# Tuning a nanobody against an archaeal core-binding domain

The target is an archaeal core-binding (CB) domain-containing protein, possibly just one domain of it: MAEEERKPFVEKCEAILDEFYDYLVDEKSLSERTANSHYQVIHIFNEFLARQTDVGDYSEVTKGIANTYFKQWYRRKVWGGPNIDRISITLKKFFLFLKEKKGIHNKKVLEE

The starting binder is a 112-residue nanobody: EVQLVESGGGLVQAGGSLRLSCVASGITEEMRSLAWYRQPPGNERDWVATIRKSKTLYADSVKGRFTVSRDNAKNTLYLQMNSLEPEDTATYYCWDLEDLIWGQGTLVTVSS

Residues are numbered sequentially along each chain, not by an antibody scheme. Every structure and binding outcome here is a computed prediction, not a measurement.

The site is mostly helical. The nanobody's CDR2 faces target D18, D22 and Y39, its framework meets target E32, R33, N36 and Q40, and its CDR3 reaches from target H43 and I44 toward R51, W73 and the loop beginning at V78. Each round changes the current lead, initially the starting nanobody, and is judged against it.

## The CDR3 and CDR2 contacts

Does the L97N variant enhance binding to the target? No, it is predicted to reduce binding. In CDR3, L97 rests against target H43, and with asparagine there the complex has no reliable modelled arrangement. A polar amide may be a poor substitute for leucine's nonpolar surface.

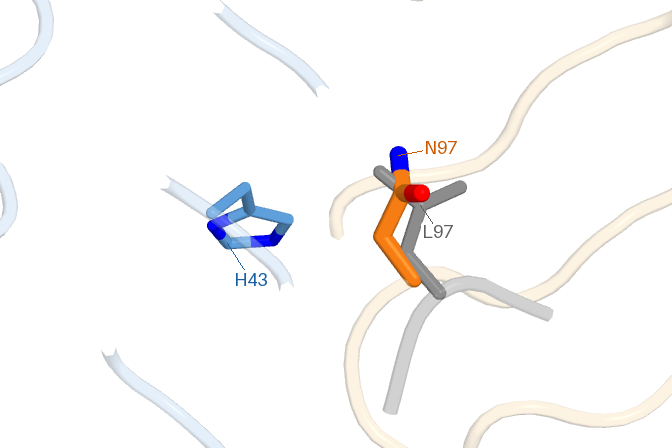
L97N beside target H43, with the old side chain in gray, the new one in orange and target residues in blue. The close-ups each come from a single predicted structure, whose polar contacts are dashed; some don't hold up in repeat predictions, and the text doesn't count them.

Does K55R hurt binding? Yes, the prediction is that it hurts. K55, in CDR2, lies against target D18 and forms a salt bridge with target D22. Arginine keeps the charge, yet its placement on the target becomes uncertain, so charge alone seems insufficient.

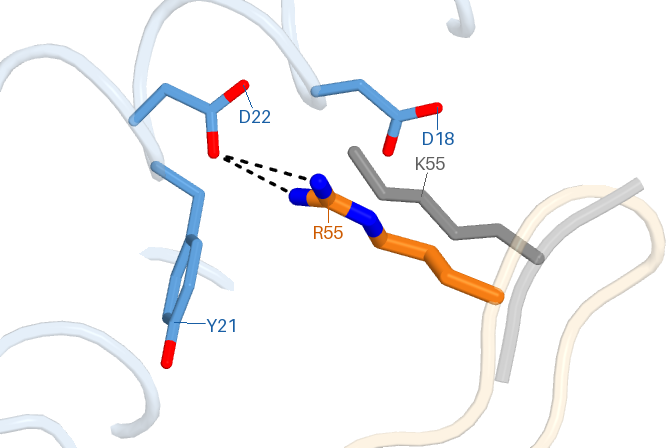
K55R with target D18, Y21 and D22.

Does K55M+L100N push affinity up or down? Down, as modelled. Methionine cannot make lysine's salt bridge, while asparagine replaces a CDR3 leucine nestled against target I44, W73 and V78. No dependable binding geometry emerges, and either replacement could be responsible.

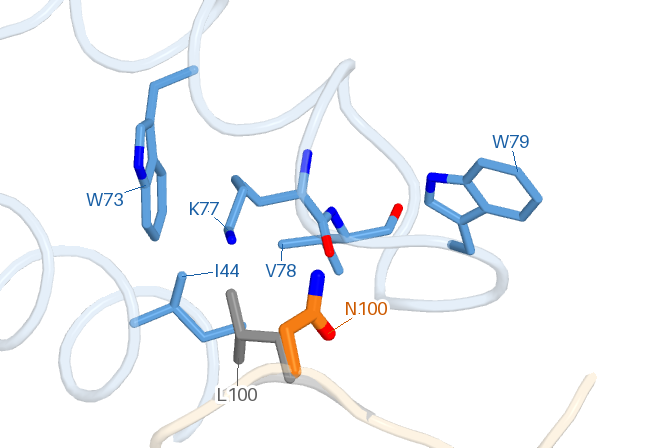
L100N laid onto the earlier design's pose, with target I44, W73, K77, V78 and W79.

Does W95S+L100W improve recognition of the target? No, predicted recognition worsens. Serine removes the large CDR3 ring that covers target Q40 and I44, while tryptophan adds bulk at leucine's hydrophobic patch. The model cannot settle on a complex, and the two effects cannot be separated. The starting nanobody remains the current lead.

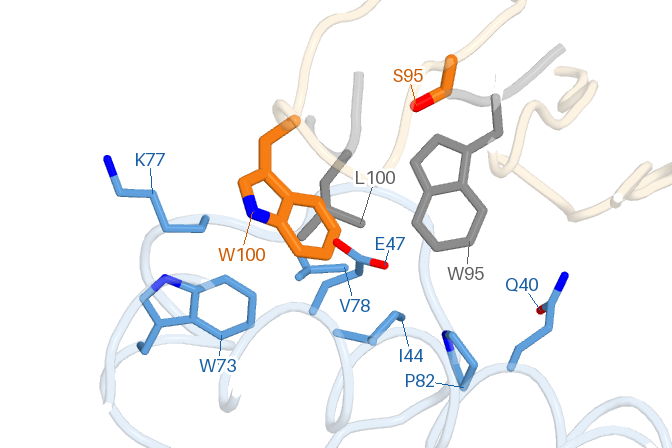
W95S+L100W with target Q40, I44, E47, W73, K77, V78 and P82.

## CDR1 and its neighbours around target H43

Would S33Y be a stronger or a weaker candidate? Much stronger, the prediction says. S33, in CDR1, only grazes target H43, whereas tyrosine lies against it, plausibly filling space that serine leaves empty. Binder K55 also gains contact with target Y21, and binder L97 with target Q40. A close approach between two positive charges, binder R32 and target R51, disappears. S33Y is carried forward.

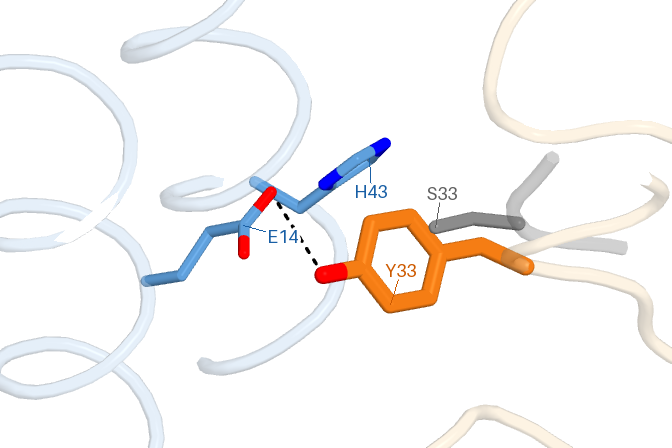
S33Y with target E14 and H43.

If we swap in R32G, does the binder hold on any differently? Not really; predicted binding is about the same. In the current lead, this CDR1 arginine pairs with target E14. Glycine gives up that salt bridge, and the one between binder R52 and target D18 goes too. The contacts do not explain why this costs so little. R32 stays.

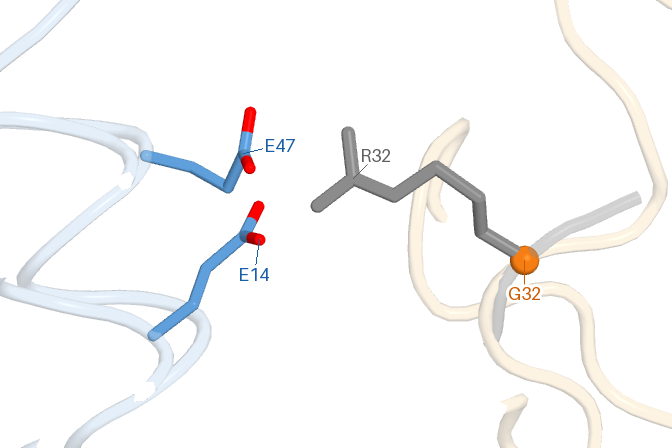
R32G with target E14 and E47.

Does W95R enhance binding? No, it is predicted to reduce binding sharply. W95 now sits against target I44, V78, G81 and P82, and arginine leaves no trustworthy model of the complex. This largely nonpolar surface probably suits a broad ring far better than a charged group.

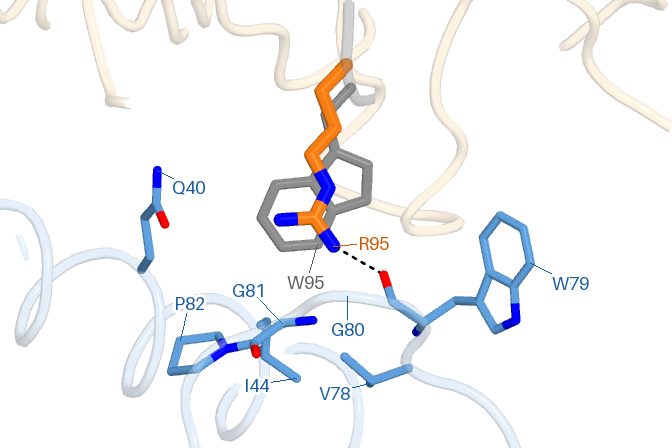
W95R with target Q40, I44 and the loop from V78 to P82.

Does Y33H hurt binding? Yes, it is expected to hurt. Histidine still touches target H43, and even adds a hydrogen bond to it and contact with target E14. However, binder K55 loses contact with target Y21. Tyrosine's larger ring may seat the binder better, so it stays.

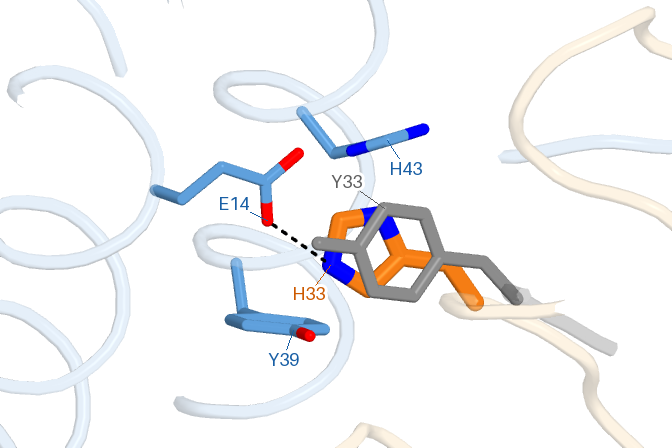
Y33H with target E14, Y39 and H43.

## Beside target Y21 and E47

Does L57F push affinity up or down? Down, by prediction. Leucine and phenylalanine at this CDR2 position both meet target Y21, but with the ring present, binder K55 loses its packing against target D18 and Y21. The extra bulk may displace its neighbour.

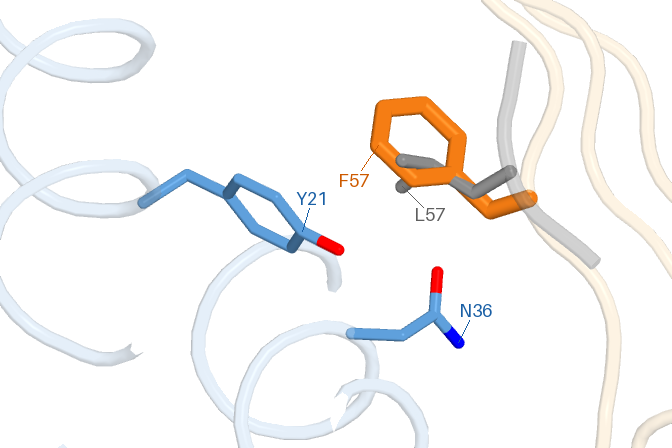
L57F with target Y21 and N36.

Does E98N improve recognition? Yes, modelled recognition improves. E98, in CDR3, puts a negative charge near the equally negative target E47. Asparagine hydrogen-bonds to E47 instead and keeps the backbone hydrogen bond to target R51, so relief of repulsion is a likely explanation. Binder Y33 also gains contact with target Q40, and binder L57 with target N36. The current lead now carries S33Y+E98N.

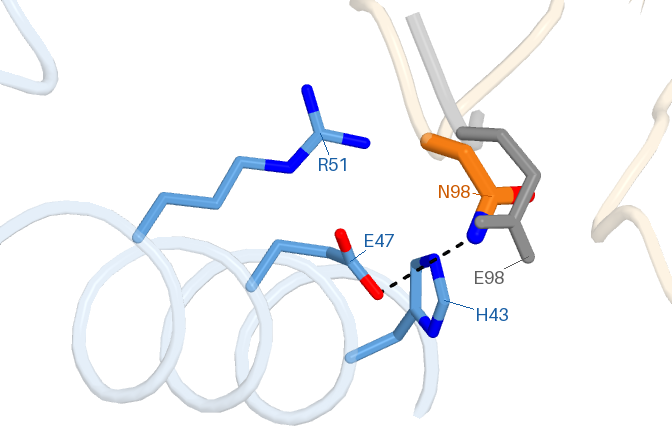
E98N with target H43, E47 and R51.

## CDR3 along the helices

Would L100F be a stronger or a weaker candidate? Weaker, it is predicted. Phenylalanine keeps leucine's contacts with target I44, W73, K77 and V78 and also reaches target E47. Elsewhere, binder Y33 trades target Y39 and Q40 for E14, binder R52 leaves E14, and binder D60 approaches the like-charged target E32. The larger ring may be accommodated at the expense of the overall fit.

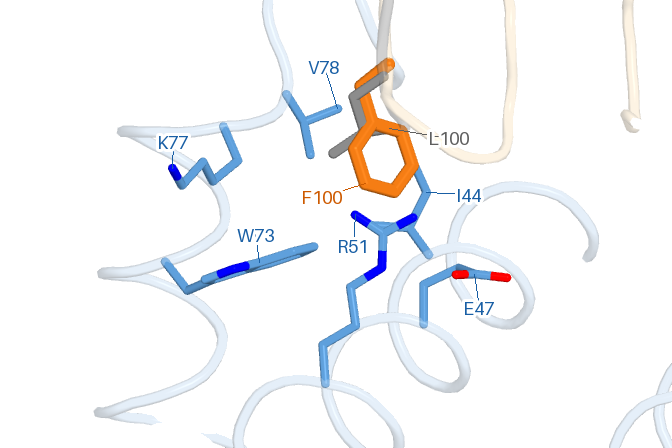
L100F with target I44, E47, R51, W73, K77 and V78.

If we swap in L100P, does the binder hold on any differently? Yes, it is predicted to lose much of its hold. Proline still touches target I44 and V78 but no longer reaches W73 or K77, and contacts shift in CDR1 and CDR2. Its short side chain and constrained backbone probably both fit poorly here.

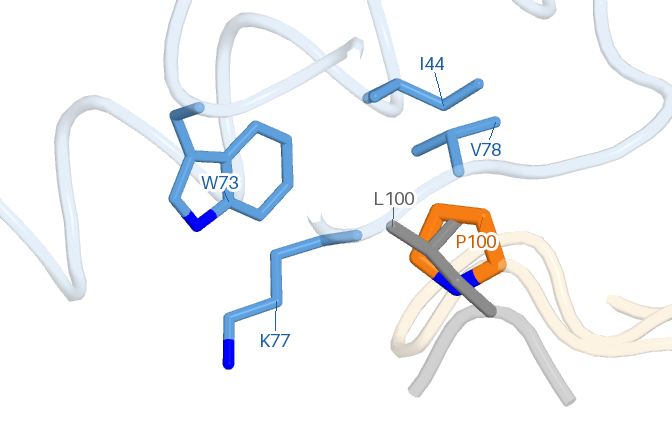
L100P with target I44, W73, K77 and V78.

Does L97E enhance binding? No, predicted binding falls steeply. L97 now leans on target Q40 and makes a backbone hydrogen bond to target H43. Glutamate, like asparagine earlier, leaves the complex poorly defined. Both results suggest a position that wants a nonpolar side chain, with charge especially costly to bury.

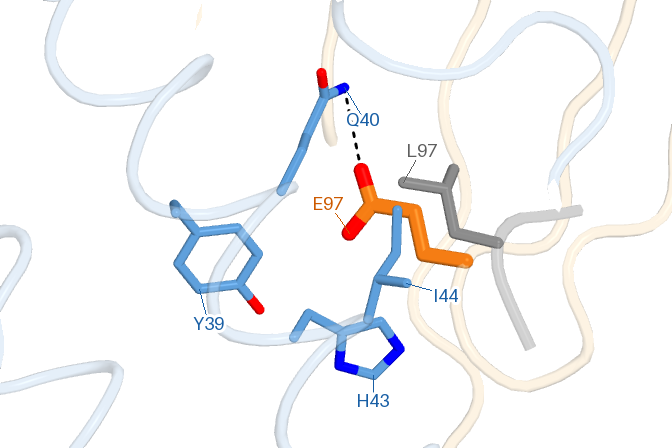
L97E with target Y39, Q40, H43 and I44.

## The CDR2 side of the interface

Does L57W hurt binding? Yes, badly, according to the prediction. Leucine now touches target Y21, N36 and Y39. Tryptophan keeps only Y21, although it adds a hydrogen bond there. Binder K55 loses target Y21, and binder Y33 loses target Q40. As with phenylalanine, the ring seems too bulky.

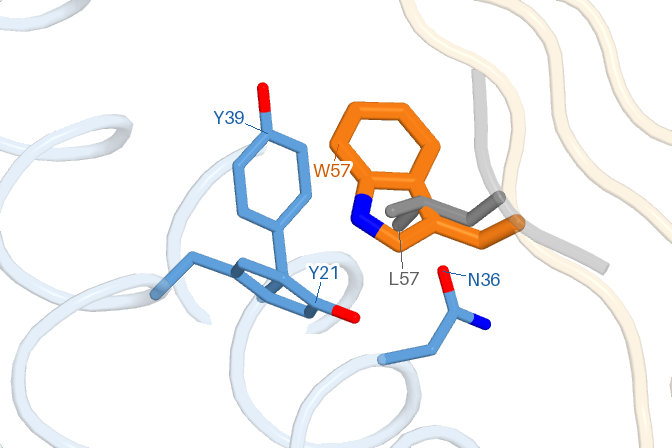
L57W with target Y21, N36 and Y39.

Does Y58H push affinity up or down? Neither direction, the model suggests. Both side chains at this CDR2 position merely brush target E32, which may be why the choice matters little. Binder R32 moves near the like-charged target R51 without an evident penalty. Y58 is retained.

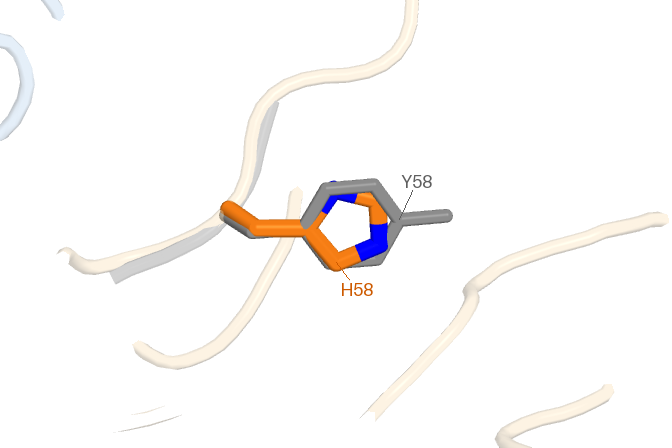
Y58H, with no target residue close enough to be drawn.

Does R32N+K53P improve recognition? Yes, predicted recognition improves. Position 32 has no stable target contact before or after, and proline at CDR2 position 53 gives up lysine's salt bridge with target E14. In the framework, Y37 gains packing against target Q40 and W47 a hydrogen bond to target N36. Binder Y33 shifts from target Y39 and Q40 to E14, which binder R52 leaves. The benefit may be indirect, perhaps through loop shape, and neither replacement can be credited alone. Both are kept.

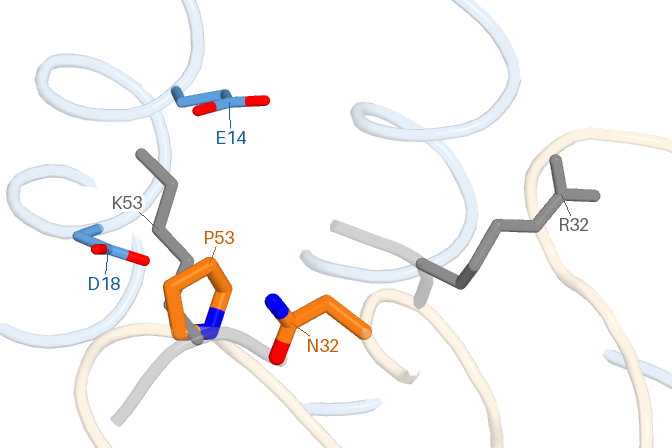
R32N+K53P with target E14 and D18.

## What this target wants

The best design carries R32N+S33Y+K53P+E98N. It has a confidently modelled interface and far better predicted binding than the start: EVQLVESGGGLVQAGGSLRLSCVASGITEEMNYLAWYRQPPGNERDWVATIRPSKTLYADSVKGRFTVSRDNAKNTLYLQMNSLEPEDTATYYCWDLNDLIWGQGTLVTVSS

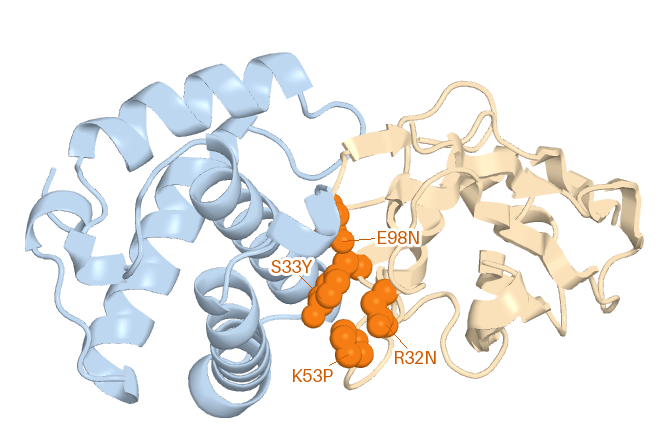
The final complex, with the target in pale blue, the binder in pale orange and side chains that differ from the start as orange spheres.

The predictions favor a nonpolar core in CDR3: W95 against target I44 and the V78 to P82 loop, L97 against target Q40, and L100 against target I44, W73, K77 and V78. They also favor tyrosine at binder position 33, against target H43 and E14, and neutral asparagine at 98, beside target E47. In CDR2, leucine at 57 suits target Y21, and lysine fares better than arginine at 55, although it has no steady contact in the final model. N32 and P53 are supported only as a pair.

Around that core, the final model has salt bridges from binder D46, R52, K63 and D99 to target R33, D18, E32 and R51, respectively. Framework Y37, W47 and W102 hydrogen-bond to target Q40, N36 and the W79 backbone. None of these binder positions was varied, so their individual worth is unknown.

The predictions argue against arginine at binder position 95, polar or charged side chains at 97, a negative charge at 98, aromatic rings at 57, and proline or phenylalanine at 100. An extra hydrogen bond or contact is not enough when the surrounding fit suffers.